What a RelE-family toxin surface asks of an antibody: an account of one computational design run

Target, a type II toxin-antitoxin mRNA interferase toxin of the RelE/StbE family from Bdellovibrionales (possibly one domain of it): MTQIRNTKKCKKRFKKDIERGLFSREDLIVLKLWAKEMEEFGPKYIEDSYEWRDHALERQWQGYRASCFSTSGRIIYKIIDEKTVEICEVERITPDHDYKK

Starting binder, an antibody Fv with its heavy-chain and light-chain variable domains: VH: DVQLQESGPSLVKPSQTLSLTCSVTGDPVLSPHWSWIRKFPGNRLEYMGYVTLDGRTRYNPSLKSRISITRDTSKNQYYLDLNSVTTEDTATYYCANHILEYWGQGTLVTVSA VL: DIVLTQSPATLSVTPGNSVSLSCRASQSVDSFLHWYQQKSHESPRLLIKAASRRDSGIPSRFSGSGSGTDFTLSINSVETEDFGMYFCQQFKSSIHTFGGGTKLEIK

Co-folded model of the target and the binder:
């Protein structure tokens, strides 16, 4: 099983975006399902899943991956290995593609 | 608890369209996608395809574009249309969530003249 | 398509004895394989998730093992309520496939 960890920056930004109404109820439910699947089945399942459209990022995001929770919404994370525990560290949850380059 | 219930006609004539509804209730009611599966006489199971929350679909190639899966998220309902049915489409039809954890009770559809 | 081959097709057992059911995949599915029980006139019941994890409420006499292409469902001390069909199902591909099933019946 994989442990999910959010960075301080991710937590702060996500909370602010929720307060601003930038996520639909549907978005939040899908994000919860993504987290459940990442914890239960791990990053290889997410990476291989057609529905998440999971893909590696490039340039300033080298080493990170993105999953799609809506048409425009992305979860940006990296996998920290591991020994006895595999960590999914979530760096950004963005509703609109708009992540800093 | 999540509850799924299939509904629709139990008898369909050859060449017609088989149309079924899956109603999802309970908590949680959403999944990344919802699936249709059928079980033929003789206990063979076939995964038919799915529709995502945002309306994207993917179908088993064996169904050759005869299949359409749609949804109405405001009603938490998911629909199966199977066109140009033959007696070989006689089966029990199930809806389920995307990793097949929760299944409906199933509905037998007989295709007969 | 990922083909799942279950063996044996039928397994006769006296209650109290233990059994193992085999599922072999035509290519690796990692650990993304479920086991189901289906009794007459019922929907499939999820037993084992992701090769080895019992679903909630499943008795401890059921266990799963394997990864890649070879998977086993074990039932220790079979009870009369355990008779019925058992299916494996891969979820590595978004177009899932099922094994042909093993019928567990009283000897």
């Amino acid at each position: 099983m994989t442990q999910i960890r959010n960075t301080k920056k991710c937590k702060k930004r996500f909370k602010k975006d929720i307060e601003r109404g930038l996520f639909s109820r549907e978005d939040l439910i899908v994000l919860k399902l993504w987290a459940k699947e990442m914890e239960e089945f791990g990053p290889k399942y997410i990476e291989d899943s057609y529905e998440w459209r999971d893909h590696a990022l490039e340039r300033q995001w080298q080493g990170y991956r993105a999953s799609c929770f809506s048409t425009s919404g992305r979860i940006i994370y990296k996998i920290i290995d591991e020994k006895t525990v595999e960590i999914c560290e979530v760096e950004r949850i963005t509703p609109d593609h708009d992540y800093k380059k | 608890d999540v509850q799924l219930q299939e509904s629709g006609p139990s008898l369909v004539k050859p060449s017609q369209t088989l149309s079924l509804t899956c109603s999802v209730t309970g908590d949680p009611v959403l999944s990344p996608h919802w699936s249709w599966i059928r079980k033929f006489p003789g206990n063979r199971l076939e995964y038919m395809g799915y529709v995502t929350l945002d309306g994207r679909t993917r179908y088993n190639p064996s169904l050759k574009s005869r299949i359409s899966i749609t949804r109405d998220t405001s009603k938490n309902q998911y629909y199966l249309d199977l066109n140009s049915v033959t007696t070989e489409d006689t089966a029990t039809y199930y809806c389920a969530n995307h990793i097949l954890e929760y299944w409906g009770q199933g509905t037998l559809v007989t295709v007969s003249a | 398509d990922i083909v799942l081959t279950q063996s044996p097709a039928t397994l006769s057992v006296t209650p109290g004895n233990s059994v193992s059911l085999s599922c072999r995949a035509s290519q690796s599915v990692d650990s993304f394989l479920h086991w189901y029980q289906q009794k007459s006139h019922e929907s499939p019941r999820l037993l084992i998730k992701a090769a080895s994890r019992r679903d909630s409420g499943i008795p401890s006499r059921f266990s799963g093992s394997g990864s890649g292409t070879d998977f086993t469902l074990s039932i220790n001390s079979v009870e009369t309520e355990d008779f019925g069909m058992y299916f494996c199902q891969q979820f590595k591909s978004s177009i899932h496939t099922f094994g042909g099933g093993t019928k567990l019946e009283i000897k």

Toxins of this family typically stop protein synthesis by cutting messenger RNA. Both the structures and the binding outcomes described here were computed from modelled interfaces, and none of them was measured. Residues are numbered sequentially along each chain, not by an antibody scheme.

The modelled site was largely helical. It offered a greasy strip (target Ile29, Val30, Leu33 and Phe41), several acids (Glu37, Glu40, Asp48 and Glu51), two lysines (Lys36 and Lys44) and the aromatic rings of Tyr45, Tyr50 and Trp52. In the starting pose the heavy chain covered target Ile29, Leu33 and Glu51, while the light chain covered Glu40, Phe41, Lys44, Tyr45 and Asp48. Each trial below was compared with the baseline, meaning the best design up to that point.

The first trial made the edit Lys49Asn in the light-chain framework. The lysine had formed a salt bridge with target Glu40. The edited design ranked worse, and the baseline stayed as it was. Asn49 only brushed Glu40 and Phe41. Asparagine is shorter and uncharged, so the loss of the ionic pair probably explains the result.

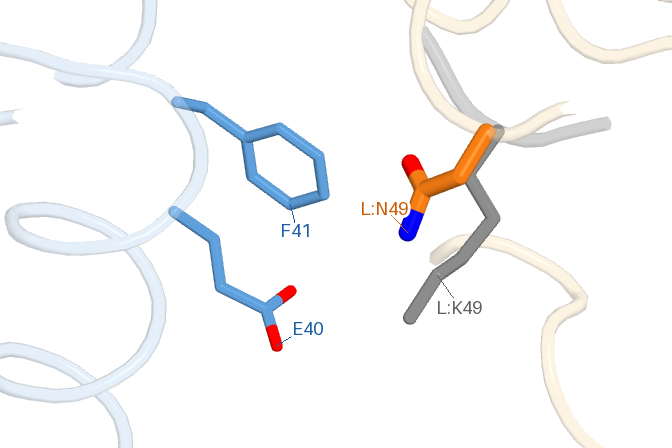
Light-chain Lys49Asn, with the old side chain in gray, the new one in orange and target residues Glu40 and Phe41 in blue. In every panel, a dashed line is a polar contact in that particular model; a bond that most other predictions lack is treated as absent in the text.

The second trial paired heavy-chain Arg56Asp, in CDR-H2, with light-chain Phe91Val, in CDR-L3. Arg56 had sat near target Arg53, an uncomfortable meeting of like charges, and Phe91 had packed against target Phe41 and Tyr45. Together the edits were predicted to be severely damaging, and neither was kept. The model could not place either new side chain reliably, so no contacts can be read from it. Losing an aromatic ring beside two others may have hurt, but the trial cannot separate the two edits.

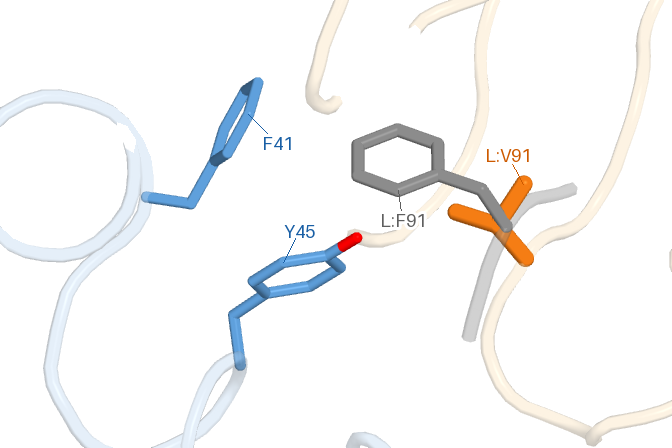
Light-chain Phe91Val, laid onto the earlier design's pose, with target residues Phe41 and Tyr45.

Next came light-chain Ala50Glu, in CDR-L2, where the small alanine had rested on target Phe41. Predicted binding was greatly reduced, and the baseline kept its alanine. Again the modelled placement was too uncertain to yield contacts. A likely reason is charge: the edit put an acid in a neighborhood that already held target Glu40.

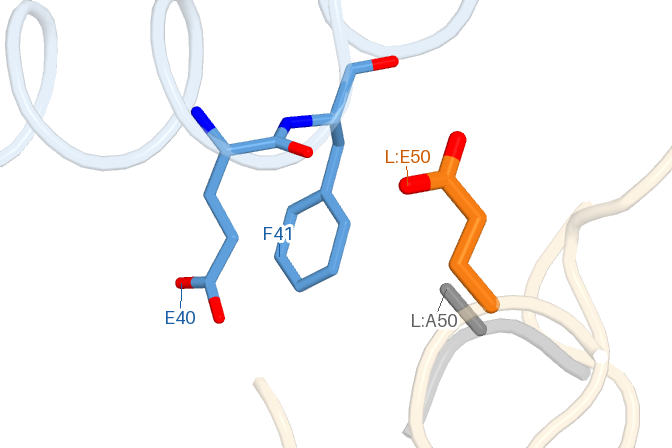
Light-chain Ala50Glu, with target residues Glu40 and Phe41.

The fourth trial combined two heavy-chain edits, Pro32Gly in CDR-H1 and Arg58Tyr in CDR-H2. Pro32 had packed on target Leu33, and Arg58 on target Tyr50. This design ranked better, and both edits entered the baseline. Gly32 made only slight contact with Leu33, while Tyr58 packed on both Tyr50 and Glu51. Nearby, heavy-chain His33 now reached Leu33, and light-chain Ser94 gained packing on Tyr50 and a hydrogen bond to its backbone, though heavy-chain His98 lost its hydrogen bond to Glu37. An aromatic side chain plausibly suits target Tyr50, but the share owed to each edit is unknown.

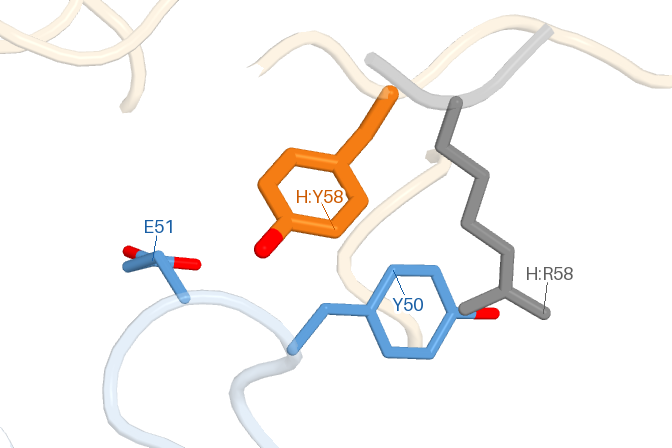
Heavy-chain Arg58Tyr, with target residues Tyr50 and Glu51.

The following trial changed heavy-chain Ile99 to glutamine, in CDR-H3. The isoleucine had packed on target Phe41. The edit was predicted to bind more weakly and was dropped. Gln99 still packed on Phe41 and even gained hydrogen bonds to target Glu37 and Tyr45, but heavy-chain Tyr50 and Tyr58 lost their packing on Glu51, and heavy-chain Glu101 lost a salt bridge with Lys36. The new polar contacts apparently did not repay those losses, or the cost of putting a polar group against a greasy ring.

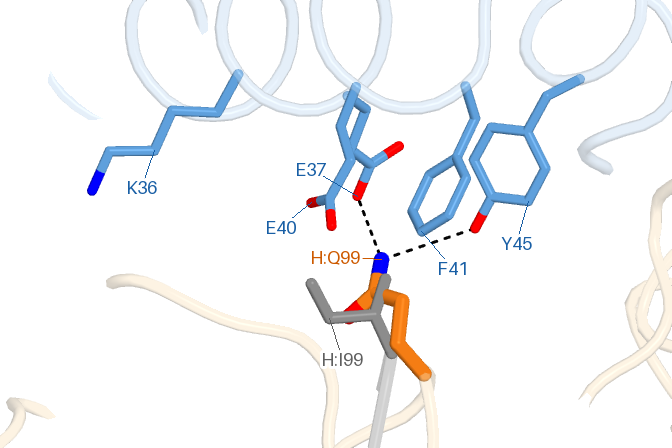
Heavy-chain Ile99Gln, with target residues Lys36, Glu37, Glu40, Phe41 and Tyr45.

Trial six made the edit Trp34Leu in heavy-chain CDR-H1, at a position with no steady contact to the target. Predicted binding was improved, and Leu34 joined the baseline. The new leucine did not touch the target either. Around it, heavy-chain Pro28 now packed on target Ile29 and heavy-chain Arg71 formed a salt bridge with Glu26, while heavy-chain Leu53 lost its contact with Ile29 and light-chain Asp30 its packing on Lys44. Any benefit was presumably indirect, perhaps through the smaller side chain letting the loop settle differently; the contacts alone do not settle it.

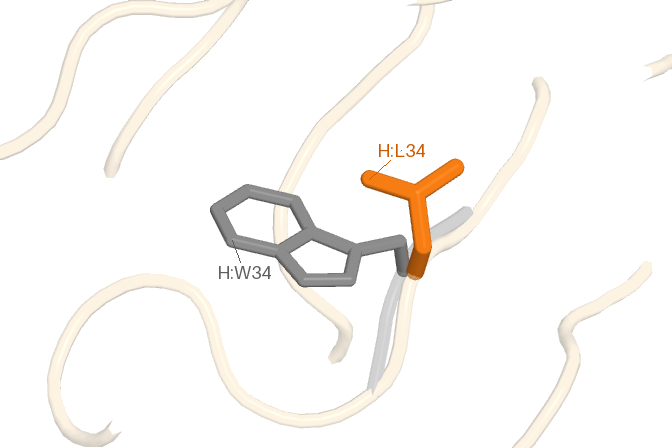
Heavy-chain Trp34Leu, where no target residue is close enough to be drawn.

Trial seven made two light-chain edits, Asp30Asn in CDR-L1 and Arg53Asn in CDR-L2. Asp30 had formed a salt bridge with target Lys44 while sitting close to the like-charged Asp48. Arg53 had held target Glu40 through a salt bridge and a hydrogen bond to its backbone. The pair ranked worse and was not carried forward. Asn30 merely grazed Asp48, and Asn53 had no lasting contact. The loss of charge pairing with Glu40 and Lys44 fits the result, although the trial does not say which edit mattered more.

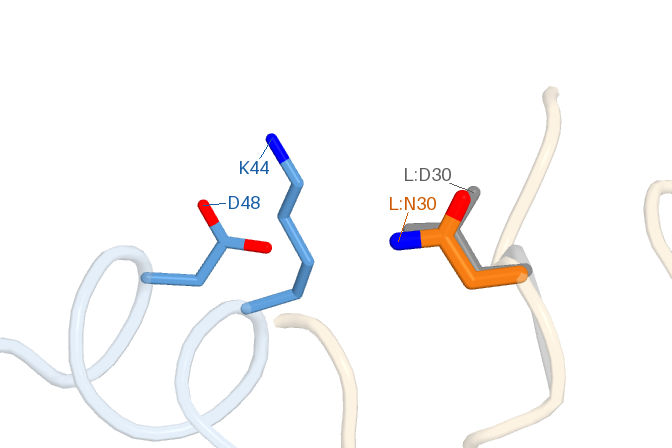
Light-chain Asp30Asn, with target residues Lys44 and Asp48.

In trial eight, two CDR-H2 edits were made in the heavy chain, Asp54Asn and Tyr58Thr. Asp54 had made only light contact with target Ser70 and Thr71, whereas Tyr58 had packed on target Tyr50 and Glu51. The combination was expected to hurt, and the baseline was unchanged. Asn54 lightly touched Phe69 and Ser70, but Thr58 made no steady contact, and light-chain Ser94 lost its hold on Tyr50. The missing aromatic ring at position 58 is the likelier culprit, though the edits were not tested apart.

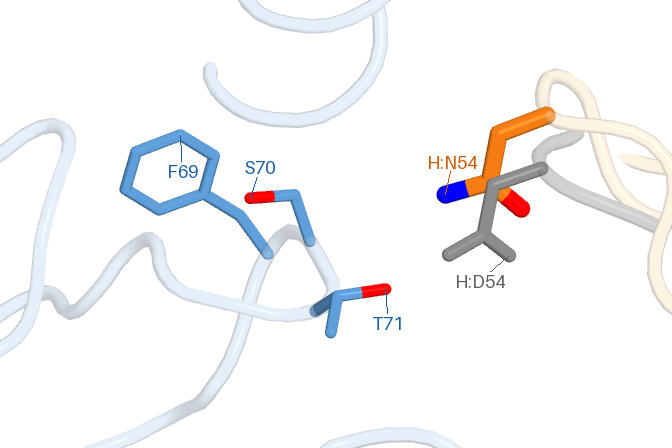
Heavy-chain Asp54Asn, with target residues Phe69, Ser70 and Thr71.

Light-chain Arg53 was then changed on its own, to tryptophan. In the baseline it still had its salt bridge with target Glu40 and its hydrogen bond to that residue's backbone. The edit was predicted to be strongly damaging and went no further. Trp53 packed on target Met1 instead, and light-chain Asp30 regained packing on Lys44. Tryptophan has no positive charge to offer Glu40, which probably outweighed the new greasy contact.

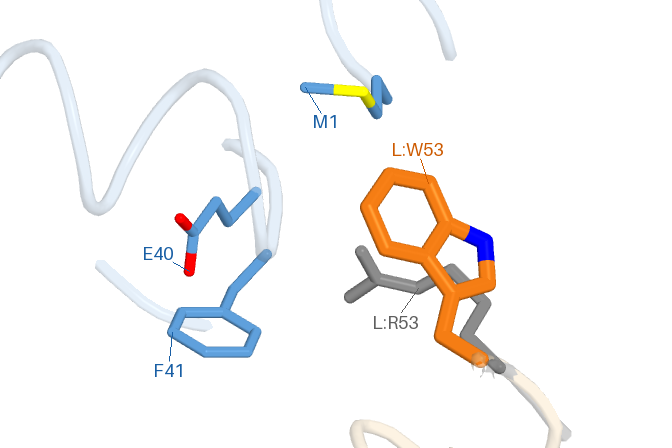
Light-chain Arg53Trp, with target residues Met1, Glu40 and Phe41.

Trial ten joined heavy-chain His33Lys, in CDR-H1, with heavy-chain Asp54Tyr, in CDR-H2. His33 had packed on target Leu33 and Glu51, and Asp54 had scarcely met Ser70 and Thr71. Predicted binding was essentially unchanged, so the baseline stood. The new contacts were numerous: Lys33 formed salt bridges with Glu37 and Glu51, and Tyr54 packed on Glu26, Val30 and Ser70 and hydrogen-bonded with Ser24 and Asp27. Yet heavy-chain Arg71 lost its salt bridge with Glu26, and light-chain Arg53 lost its own with Glu40. These losses may have offset the gains.

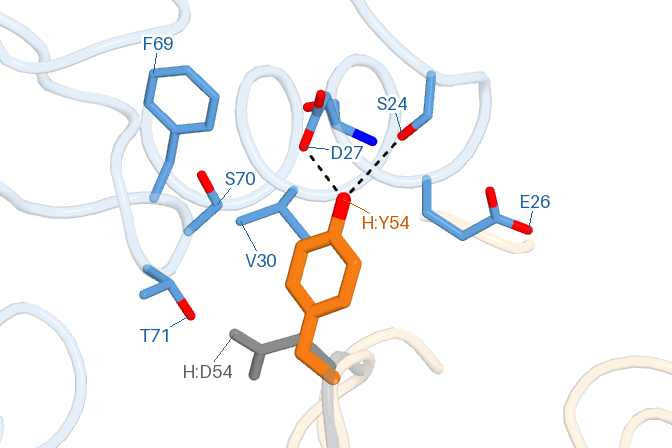
Heavy-chain Asp54Tyr, with target residues Ser24, Glu26, Asp27, Val30, Phe69, Ser70 and Thr71.

The eleventh trial returned to heavy-chain position 32 with Gly32Ala. The glycine had only skimmed target Leu33. The edited design ranked better, and Ala32 became part of the baseline. Its own contact stayed slight, now reaching Ile29 as well as Leu33. Elsewhere in the heavy chain, Val29 packed on Leu33, His33 on Trp52 and Thr52 on Glu51, while Arg56 lost packing on Glu51 and Arg71 its salt bridge with Glu26. A small nonpolar side chain suits this greasy patch, and the shifts around it probably contributed.

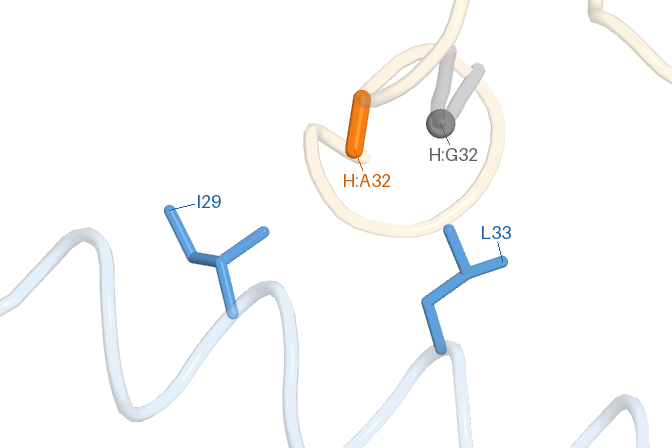
Heavy-chain Gly32Ala, with target residues Ile29 and Leu33.

Trial twelve paired heavy-chain Tyr50Ser, in CDR-H2, with light-chain Ser94Arg, in CDR-L3. Heavy-chain Tyr50 had packed on and hydrogen-bonded with target Glu51; Ser94 had packed on target Tyr50 and hydrogen-bonded to its backbone. The pair was predicted to bind more weakly and was set aside. Ser50 made no steady contact, and Arg94 kept the packing but not the hydrogen bond. Heavy-chain His98 gained contacts with Tyr45 and Glu51, evidently too little to compensate. Either loss could be responsible.

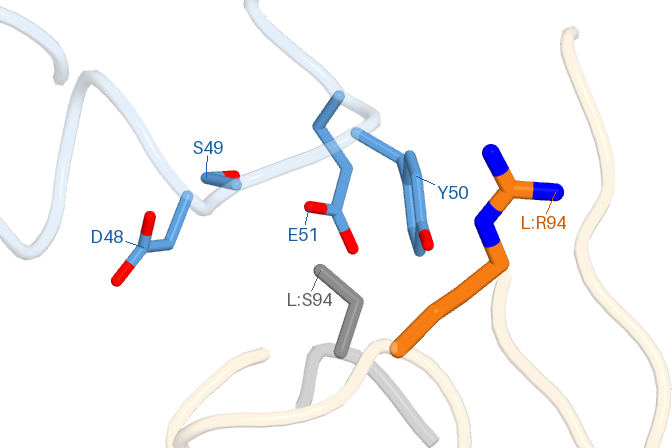
Light-chain Ser94Arg, with target residues Asp48, Ser49, Tyr50 and Glu51.

Light-chain Asp30 was edited alone next, to methionine. At this stage its only notable feature was its closeness to target Asp48, a like charge. The edit was predicted to be tolerated, with no real change in rank, and the baseline kept Asp30. Met30 packed on target Lys44. Relief from the acid-acid clash may have been balanced by the loss of a charge that could pair with that lysine.

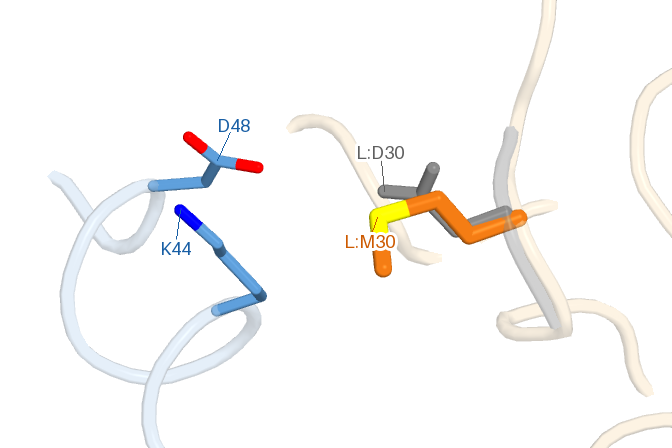
Light-chain Asp30Met, with target residues Lys44 and Asp48.

The fourteenth trial combined heavy-chain Leu53Trp, in CDR-H2, with light-chain Ser94Met. Leu53 had packed on target Glu26, Ile29 and Val30, and Ser94 had its packing and backbone hydrogen bond at target Tyr50. This design ranked far worse, and neither edit was retained. Trp53 spread onto Phe69 and Ser70 but lost Ile29, and Met94 packed on Tyr50 without the hydrogen bond. Heavy-chain His33, Tyr50 and Tyr58 each lost a contact too. The bulk of tryptophan may have disturbed the fit, but the edits cannot be judged separately.

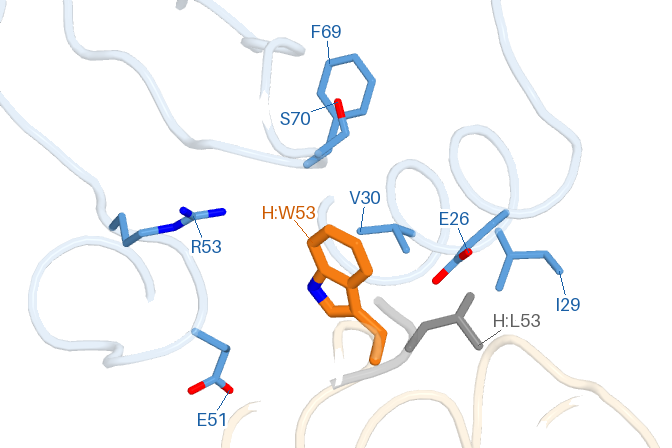
Heavy-chain Leu53Trp, with target residues Glu26, Ile29, Val30, Glu51, Arg53, Phe69 and Ser70.

Light-chain Ser94Ala then tested that position by itself, against the same two contacts with target Tyr50. It ranked worse, and the serine stayed. Ala94 still packed on Tyr50, but alanine's side chain cannot hydrogen-bond, and the bond to the Tyr50 backbone was gone. That loss is the simplest explanation, though heavy-chain Thr52 also came away from Glu51.

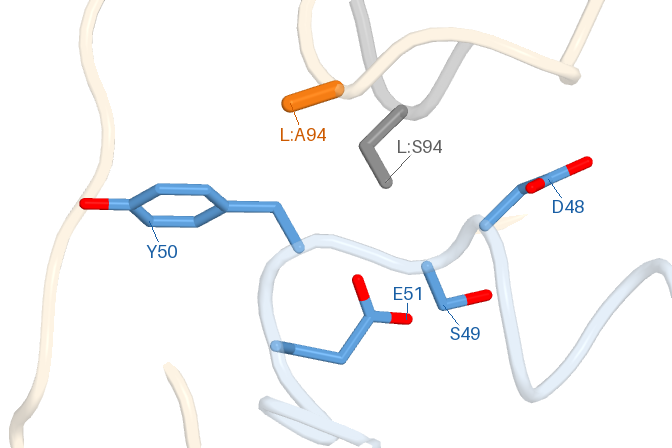
Light-chain Ser94Ala, with target residues Asp48, Ser49, Tyr50 and Glu51.

Trial sixteen made two more CDR-L3 edits in the light chain, Phe91Tyr and Ile95Arg. Phe91 had packed on target Phe41 and Tyr45, and Ile95 had just touched target Tyr50. The pair was predicted to be highly damaging and was rejected. Tyr91 kept both of its predecessor's contacts, and Arg95 packed on Tyr50, but heavy-chain Tyr50 lost its hydrogen bond to Glu51, and heavy-chain Thr52 and Tyr58 lost their packing there. The direct contacts do not account for so large a drop; an added polar group or charge may have upset the surroundings.

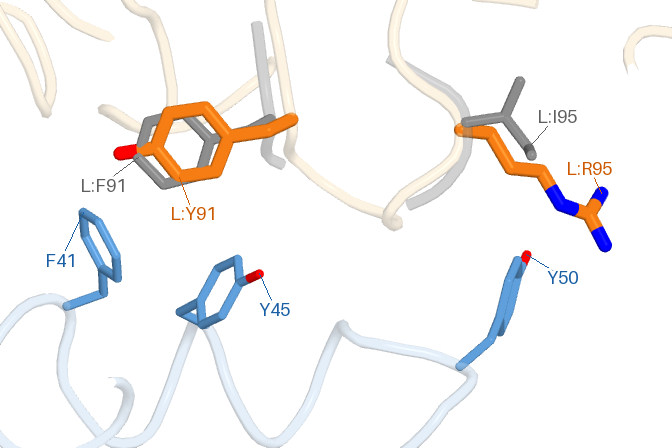
Light-chain Phe91Tyr and Ile95Arg, with target residues Phe41, Tyr45 and Tyr50.

Trial seventeen changed light-chain Phe32, in CDR-L1, to methionine. The phenylalanine had packed on target Lys44 and Tyr45. Predicted binding was about the same, and the baseline was left alone. Met32 packed on the same two residues, which suggests that a large nonpolar side chain is enough here, aromatic or not.

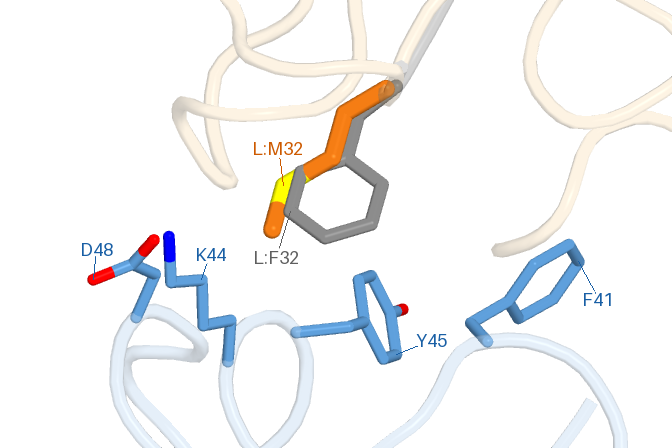
Light-chain Phe32Met, with target residues Phe41, Lys44, Tyr45 and Asp48.

The best design of the run was therefore the one set by trial eleven. It differed from the start only in the heavy chain, by Pro32Ala, Trp34Leu and Arg58Tyr, and it ranked far better than the starting design.

Final binder, heavy-chain and light-chain variable domains: VH: DVQLQESGPSLVKPSQTLSLTCSVTGDPVLSAHLSWIRKFPGNRLEYMGYVTLDGRTYYNPSLKSRISITRDTSKNQYYLDLNSVTTEDTATYYCANHILEYWGQGTLVTVSA VL: DIVLTQSPATLSVTPGNSVSLSCRASQSVDSFLHWYQQKSHESPRLLIKAASRRDSGIPSRFSGSGSGTDFTLSINSVETEDFGMYFCQQFKSSIHTFGGGTKLEIK

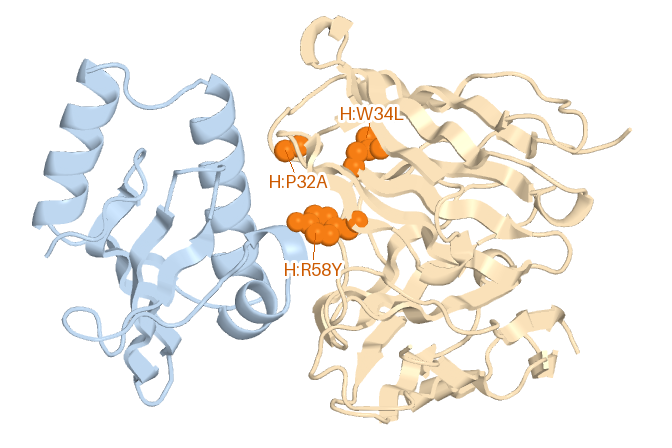
The whole final complex, with the target in pale blue, the binder in pale orange and the side chains that differ from the start as orange spheres.

Taken together, the predictions favor a binder that meets this target with grease in the middle and well-placed charge and hydrogen bonds around it. Against target Phe41, they favor a nonpolar heavy-chain Ile99 and a small, uncharged light-chain Ala50; glutamine at the first and glutamate at the second were both predicted to hurt. Light-chain Phe91 also belongs to this core, but its replacements were tried only alongside other edits, so its importance is likely rather than shown. Target Glu40 calls for positive charge, supplied by light-chain Lys49 and Arg53. Target Tyr50 is best met by light-chain Ser94, whose small polar side chain can hydrogen-bond to the backbone, and probably by an aromatic residue at heavy-chain position 58. Heavy-chain Tyr50 appears to serve target Glu51, though it was never tested alone.

Near target Ile29 and Leu33, a small residue at heavy-chain position 32 is favored, with alanine ahead of glycine, while leucine at position 34 helped without touching the target. Light-chain positions 30 and 32 are more forgiving, since methionine was tolerated at each. What to avoid is an acid beside Glu40, the loss of the positive charges that face it, and polar groups pressed against Phe41. New contacts are also no guarantee: several edits gained them and still ranked no better, because contacts elsewhere were lost.